# Designing an antibody Fv against a colicin

The target was a colicin from Pseudomonadota, possibly a single domain of it: MRTLPDWLVLCVWHALIGEIYPAIRAIALSLSDDRKLFICYYLDRHPKEFDWDSLEVVATNISASIGKEKISYIDIECKFSMGPIGSLDCFGGFAYCRRQYDLWAQMRQMKLSLKSPAECEYRFCRLLQRNQPAP

The starting Fv, numbered sequentially along each chain, was: VH: QVQLVQSGSEVKKPGASVTVSCKASGYTFTGRTIHWVRQAPGQGLEWIGWIIPNKGNTNYGQKFEDRVSMTRETSISTAYMELRSLRSDDTAVYYCLTYRYYGPIRTAYWGQGTLVTVSS VL: DIQMTQSPSTLSASVGDRVTITCRASQTVYDQLAWYQQKPGKAPNILIYKASNLINGVPARFSGGGSGTEFTLTISGLQPDDFATYYCQQDVGFPYTFGQGTKVEIK

Co-folded model of the target and the binder:
Amino acid sequence: MRTLPDWLVLCVWHALIGEIYPAIRAIALSLSDDRKLFICYYLDRHPKEFDWDSLEVVATNISASIGKEKISYIDIECKFSMGPIGSLDCFGGFAYCRRQYDLWAQMRQMKLSLKSPAECEYRFCRLLQRNQPAP
Amino acid sequence: QVQLVQSGSEVKKPGASVTVSCKASGYTFTGRTIHWVRQAPGQGLEWIGWIIPNKGNTNYGQKFEDRVSMTRETSISTAYMELRSLRSDDTAVYYCLTYRYYGPIRTAYWGQGTLVTVSS
Amino acid sequence: DIQMTQSPSTLSASVGDRVTITCRASQTVYDQLAWYQQKPGKAPNILIYKASNLINGVPARFSGGGSGTEFTLTISGLQPDDFATYYCQQDVGFPYTFGQGTKVEIK
């Protein structure tokens, strides 16, 4: 149960308009007691300078739109993610998740030998990691 | 290699306006914030504002809000800063720069500076 | 706006000296502080980010410390190339204010 404040979610969503691109799998946030905003991009490929620059712009717009009494400082992170979005650390919660259920349909189509939903997610992510070009 | 090349020095009279250009190369121009900073002779650094070239949105220091306009032309990877209603205390070297303020590793690239002299 | 105050304003030193410059913020900037070096006629160069992290290529004689509202830049074994003006800057948020500067001069 990690519920981000409504004002934070709205602020972040406003800054993300026009900034989401296909490589972003999910965006996780946290807001600490000392009002540090942490923003993490989970990517489906290894981060490049473009990804850091893109998240920097989002953070800059957030910093400009909100008062110091609500957000004192911001840190950003970009990570290549392995595994299903449901297994990723959401910190304080997700602000964005790329739709995932078409992924499950693809794994069934490929007729992989899987024993459970958790095993299916793990094997599919390993397969995607091996064969993923940059989007 | 990131480069920011600014326009040449300017001499202006009080009340006039000046526009300083900043041509970027070596990175995706629309992907980074451009900041403007000035330095009066013998003085410290003063932050003026930023522009995000992708959308063209800006944020100005309160001291400058009524007199500054920042724009860009993405087709030639160039940012512009216009300062209006010039006064003698606007005499300074004006810099454009890129800087990543929030990432775990920082990089900073500065233009060479543009001297603007305001004298009667 | 967050005011950044440096001390001393001017510092006279000899080659080989250990010098320390202090930067004080009007409110906490956590570890979000950068140090710059500026030589006459040139743009500033960043030396240190997040209070204590050396930029790649900066000599090891430079070090940074502090957090919250009190920060230091230390040069251990001052070299001729180090006579310059040094600025701190808070990286917490807009406007990203600078200290007034500290000029390090040859004694």

All structures and binding effects described here were computed, and only experiments could confirm them.

## Variant 1

Changing heavy-chain arginine 100 to lysine and light-chain tyrosine 30 to aspartate seemed, in the prediction, to hurt binding badly. Arg100 had formed salt bridges with target Glu49 and Asp53, while Tyr30 had hydrogen-bonded to target Ser72 and rested against Tyr73. No reliable pose emerged, so neither mutation could be singled out. The starting design remained the parent sequence.

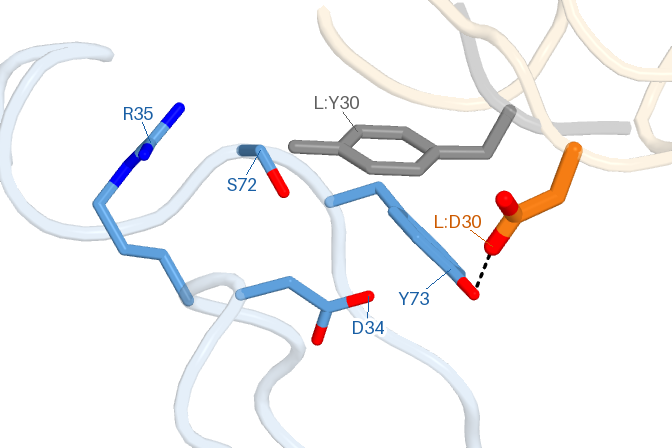
Light-chain tyrosine 30 to aspartate near target Asp34, Arg35, Ser72 and Tyr73, with the old side chain gray, the new one orange and target residues blue. Throughout, dashed lines are the polar contacts of just the one model drawn; the text counts only contacts that most of the models share.

## Variant 2

Three mutations, heavy-chain glycine 31 to lysine, heavy-chain tryptophan 50 to tyrosine and light-chain valine 92 to glutamate, together reduced predicted binding. Lys31 paired with target Glu19 and Glu92 with target Lys68. However, heavy-chain Lys55 lost its own bridge to Glu19, and the smaller Tyr50 kept target Thr60 but lost Ala64. The new charge pairs apparently did not repay such losses.

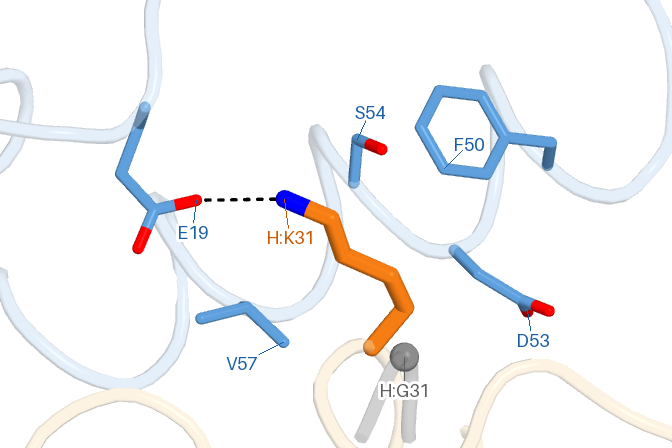
Heavy-chain glycine 31 to lysine near target Glu19, Phe50, Asp53, Ser54 and Val57.

## Variant 3

With heavy-chain lysine 55 changed to asparagine, tyrosine 102 to serine and glycine 103 to serine, the modelled complex bound far less tightly than the parent's. Asn55 lost the lysine's bonds to target Glu19 and the Ile17 backbone. Both serines made hydrogen bonds, but the tyrosine ring's broad contact with target Glu56, Ala59, Thr60 and Ile74 was gone. Either loss may have contributed.

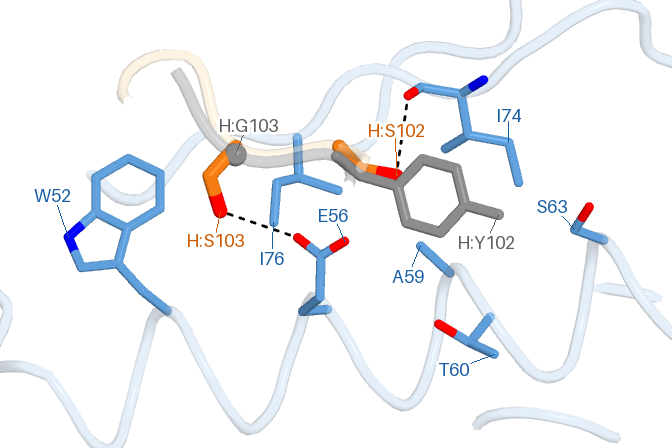
Heavy-chain tyrosine 102 to serine and glycine 103 to serine near target Trp52, Glu56, Thr60, Ile74 and Ile76.

## Variant 4

The heavy-chain asparagine 57 to serine variant was predicted to lose much of its affinity. Asn57, in CDR-H2, had hydrogen-bonded to target Asn61. Serine made no lasting contact, probably because it was too short to reach.

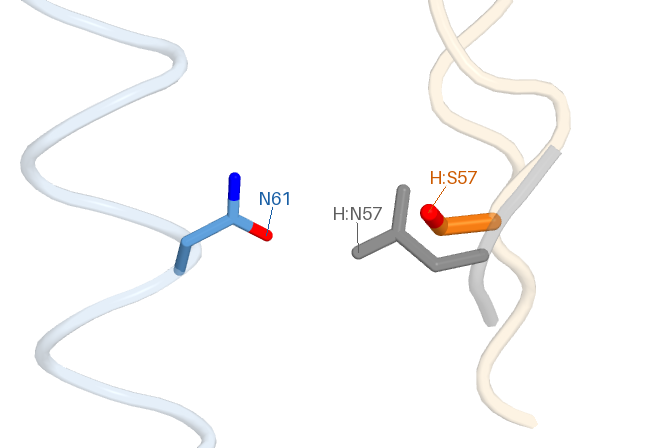
Heavy-chain asparagine 57 to serine beside target Asn61.

## Variant 5

Mutating heavy-chain lysine 55 to valine and arginine 100 to tyrosine appeared to do great harm to computed binding. Two positive charges that had paired with target Glu19, Glu49 and Asp53 were removed together. That was a plausible cause, but the model found no dependable pose to examine.

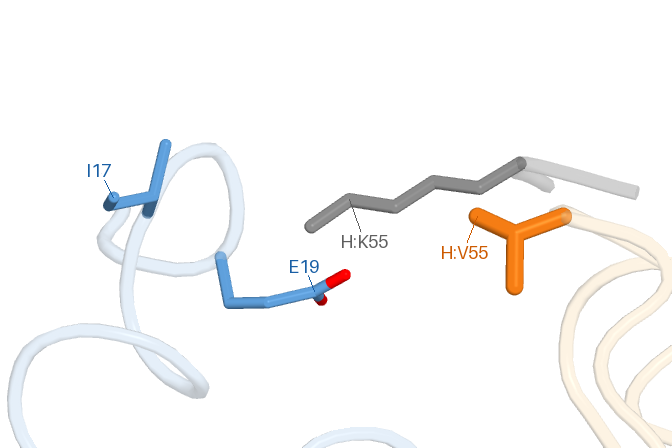
Heavy-chain lysine 55 to valine near target Ile17 and Glu19.

## Variant 6

What heavy-chain arginine 32 to phenylalanine, heavy-chain arginine 100 to tyrosine and light-chain tyrosine 30 to alanine did together was sharply reduce predicted binding. The pose was again uncertain. Both arginines had bridged to target Asp53, and uncharged rings presumably suited that carboxylate poorly. Alanine also lacked the ring that had covered target Ser72 and Tyr73.

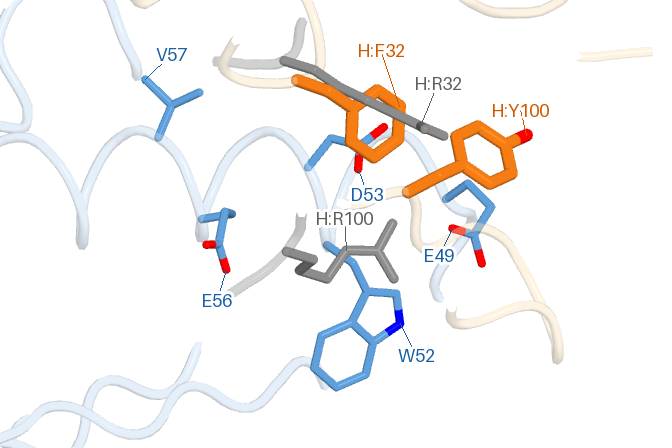
Heavy-chain arginine 100 to tyrosine and arginine 32 to phenylalanine, overlaid on the parent's pose near target Glu49, Trp52, Asp53 and Glu56.

## Variant 7

The complex carrying heavy-chain asparagine 57 to methionine was modelled as binding much less tightly than the parent's. Methionine reached target Asn61 but only lay against it. Since serine had also fared badly, the position seemed to need both reach and a hydrogen-bonding group, which asparagine supplied.

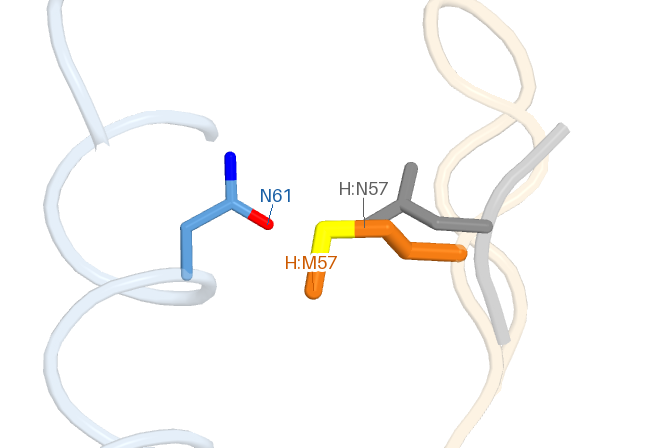
Heavy-chain asparagine 57 to methionine beside target Asn61.

## Variant 8

The light-chain tyrosine 30 to lysine variant was expected to lose affinity. Lysine gained a salt bridge to target Asp34 and still touched Tyr73, but gave up the hydrogen bond and packing with Ser72. Light-chain Gln32 also lost contact with target Tyr73. A flexible charged chain seemed a poor substitute for the phenolic ring.

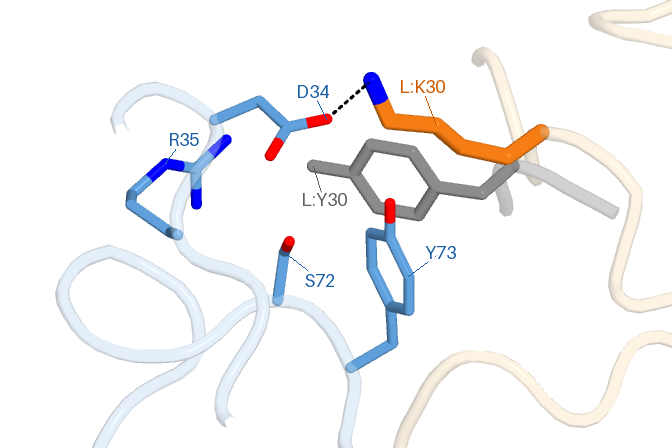
Light-chain tyrosine 30 to lysine near target Asp34, Arg35, Ser72 and Tyr73.

## Variant 9

The heavy-chain threonine 33 to isoleucine mutation seemed to help predicted binding. Threonine, in CDR-H1, had only grazed target Val57 and Thr60, whereas isoleucine packed against both and against Glu56. Covering this helical surface with a larger nonpolar group probably outweighed two losses: heavy-chain Ile52's contact with target Thr60, and heavy-chain Tyr102's backbone bond to target Ile76. This variant became the parent sequence.

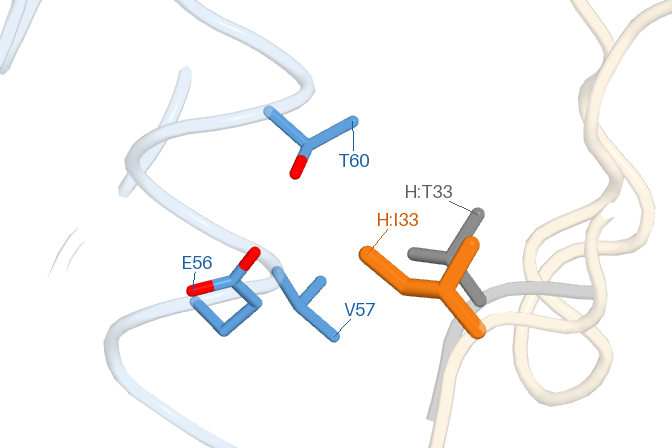
Heavy-chain threonine 33 to isoleucine near target Glu56, Val57 and Thr60.

## Variant 10

The effect of heavy-chain arginine 32 to tyrosine with tyrosine 102 to arginine was a large reduction in predicted binding. Tyr32 touched target Asp53 but made no polar bond to it. Arg102 kept most of the old packing and added a salt bridge to target Glu56. Leaving Asp53 less well partnered may have mattered, but the contacts did not fully explain so large a loss.

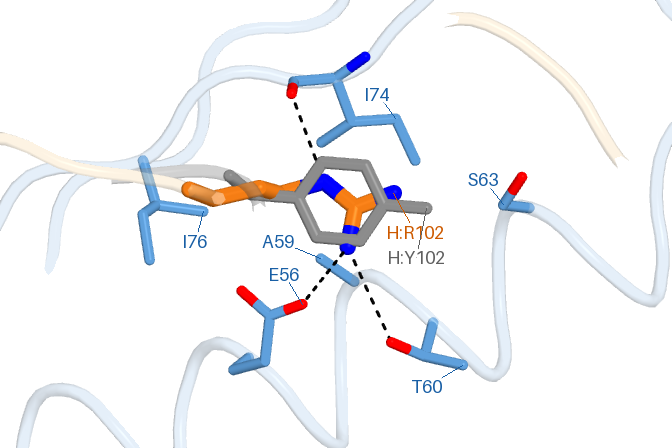
Heavy-chain tyrosine 102 to arginine near target Glu56, Ala59, Thr60, Ile74 and Ile76.

## Variant 11

With heavy-chain arginine 100 changed to methionine, heavy-chain tyrosine 102 to aspartate and light-chain isoleucine 55 to methionine, the computed complex was far weaker than the parent's. No trustworthy pose was found. Removing a positive charge and adding a negative one near target Glu49, Asp53 and Glu56 probably worked against this acidic surface. Ile55 had made no persistent contact.

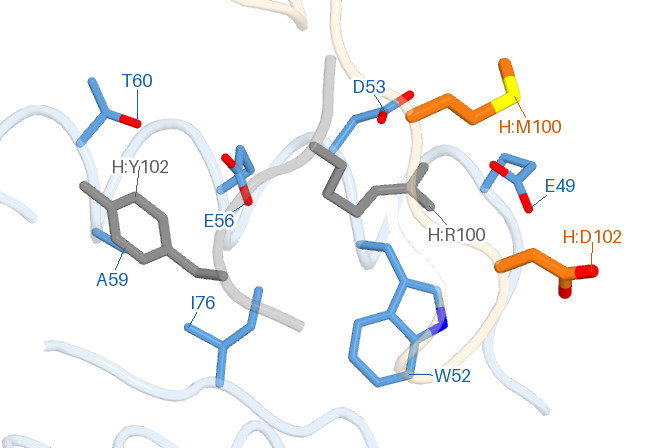
Heavy-chain tyrosine 102 to aspartate and arginine 100 to methionine, overlaid on the parent's pose near target Glu49, Asp53, Glu56 and Ile76.

## Variant 12

The variant combining heavy-chain arginine 100 to lysine with light-chain glutamine 32 to arginine was predicted to gain affinity. Lys100 kept only target Glu49 among the arginine's partners, and light-chain Arg32 lay against target Tyr73 as glutamine had. CDR-H3 contacts shifted: heavy-chain Tyr101 now packed against target Trp52 and Glu56, while Tyr102 left Glu56.

Neither mutation could be credited alone, and both entered the parent sequence. Lysine was evidently tolerable here, casting suspicion on light-chain Asp30 in variant 1.

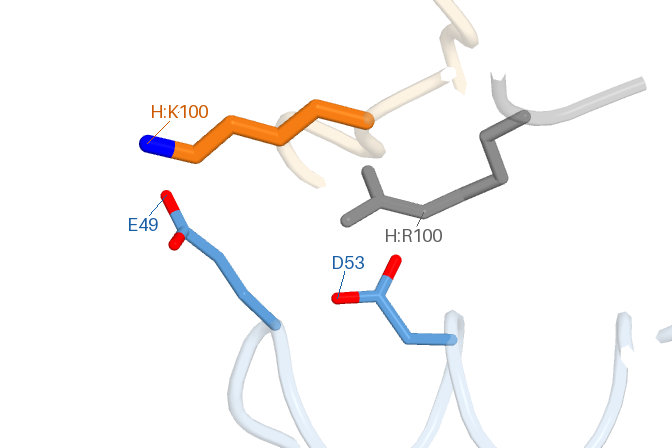
Heavy-chain arginine 100 to lysine near target Glu49 and Asp53, with the earlier binder overlaid on the variant's pose.

## Variant 13

The light-chain serine 52 to asparagine mutation seemed to do essentially nothing to predicted binding. Neither residue at this CDR-L2 position engaged the target consistently, and the parent sequence was kept.

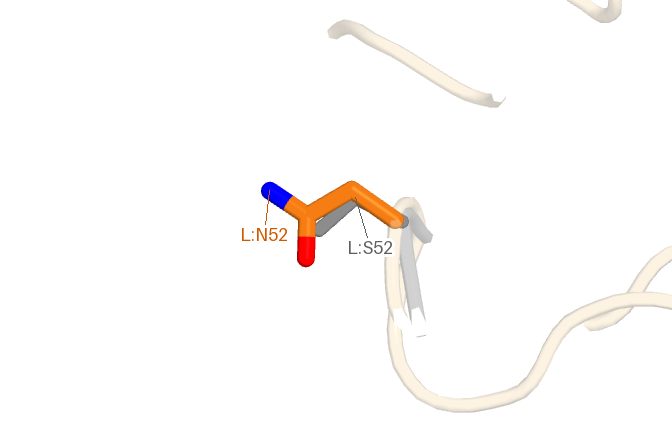
Light-chain serine 52 to asparagine, with no target residue close enough to be drawn.

## Variant 14

What light-chain tyrosine 30 to tryptophan, aspartate 31 to arginine and phenylalanine 94 to serine did, in sum, was reduce modelled binding. In the current parent, Tyr30 hydrogen-bonded to target Ser72 and the Asp34 backbone; tryptophan made neither bond. Arg31 lost the aspartate's bond to target Tyr73. Ser94 lost the packing against target Thr60 and a backbone bond to Lys68. Any of these losses could have contributed.

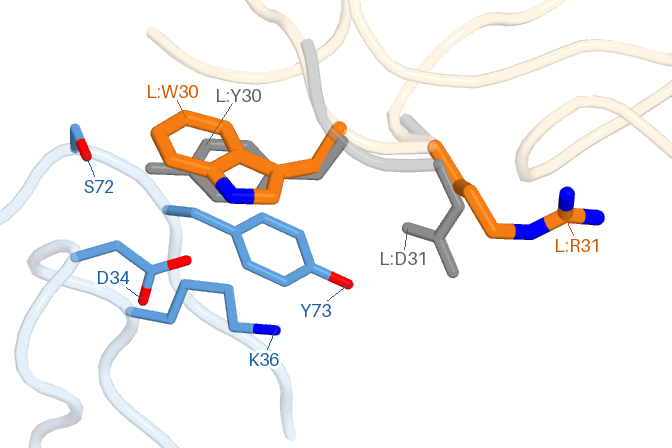
Light-chain tyrosine 30 to tryptophan and aspartate 31 to arginine near target Asp34, Lys36, Ser72 and Tyr73.

## Variant 15

With heavy-chain glycine 31 changed to valine and proline 53 to isoleucine, the complex was predicted to bind about as tightly as the parent's. Val31 gained nonpolar contact with target Phe50, perhaps offset by heavy-chain Arg32 no longer packing against target Asp53. Position 53 stayed clear of the target. The parent sequence was unchanged.

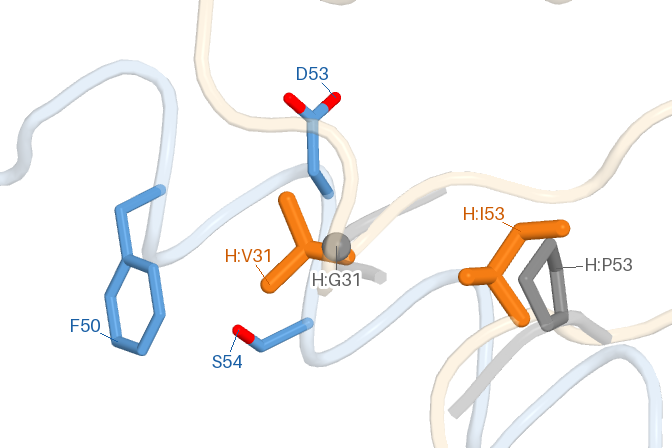
Heavy-chain glycine 31 to valine and proline 53 to isoleucine near target Phe50, Asp53 and Ser54.

## Variant 16

The variant with heavy-chain glycine 31 to valine, arginine 32 to histidine and proline 53 to isoleucine was computed to gain affinity. It differed from variant 15 only by the histidine, which therefore accounted for the gain in this background.

His32 packed against target Asp53 and hydrogen-bonded to it, a bond that tyrosine had not made. Heavy-chain Val31 and Tyr101 also reached Asp53, and Lys100 regained a salt bridge to it. The compact polar ring may have left room for these neighbors. All three mutations were kept.

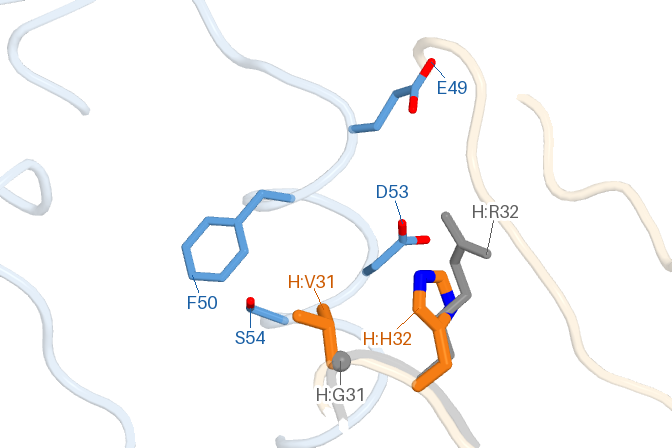
Heavy-chain glycine 31 to valine and arginine 32 to histidine near target Glu49, Phe50, Asp53 and Ser54.

## What the predictions favored

Variant 16 was the best design overall, with a confidently modelled interface and far better predicted binding than the start. It carried heavy-chain Val31, His32, Ile33, Ile53 and Lys100, and light-chain Arg32.

Its sequence was: VH: QVQLVQSGSEVKKPGASVTVSCKASGYTFTVHIIHWVRQAPGQGLEWIGWIIINKGNTNYGQKFEDRVSMTRETSISTAYMELRSLRSDDTAVYYCLTYKYYGPIRTAYWGQGTLVTVSS VL: DIQMTQSPSTLSASVGDRVTITCRASQTVYDRLAWYQQKPGKAPNILIYKASNLINGVPARFSGGGSGTEFTLTISGLQPDDFATYYCQQDVGFPYTFGQGTKVEIK

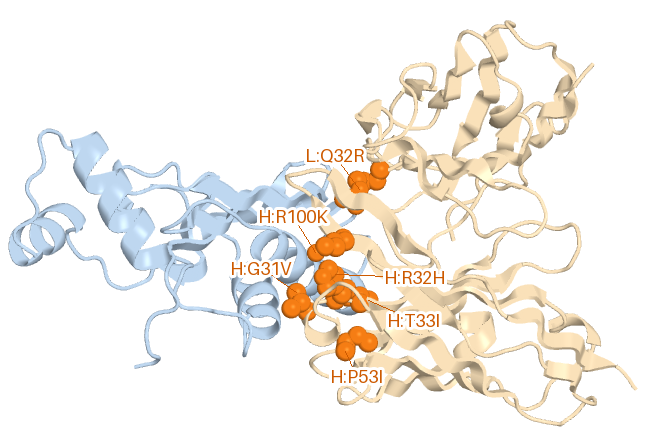
The final complex, with the target pale blue, the binder pale orange and side chains that differ from the start as orange spheres.

The predictions favored positive or hydrogen-bonding partners for the target's acidic residues. Heavy-chain Lys100 served Glu49 and Asp53, His32 served Asp53, Tyr101 and Arg106 served Glu56, and Lys55 served Glu19. Light-chain Lys50 paired with target Asp75.

Alongside these, they favored nonpolar packing, with heavy-chain Ile33 on target Val57 and Thr60, and heavy-chain Trp50 and light-chain Phe94 also on Thr60. Heavy-chain Tyr102 ended against target Glu49, and its replacements, always tested with other mutations, all fared badly. Heavy-chain Asn57 at target Asn61 and light-chain Tyr30 at target Ser72 and Tyr73 outperformed every substitute tried.

The predictions disfavored removing the charge at heavy-chain 55 or 100, placing phenylalanine or tyrosine at heavy-chain 32, and trading well-fitted aromatic contacts for new salt bridges, although most of that evidence came from combined mutations.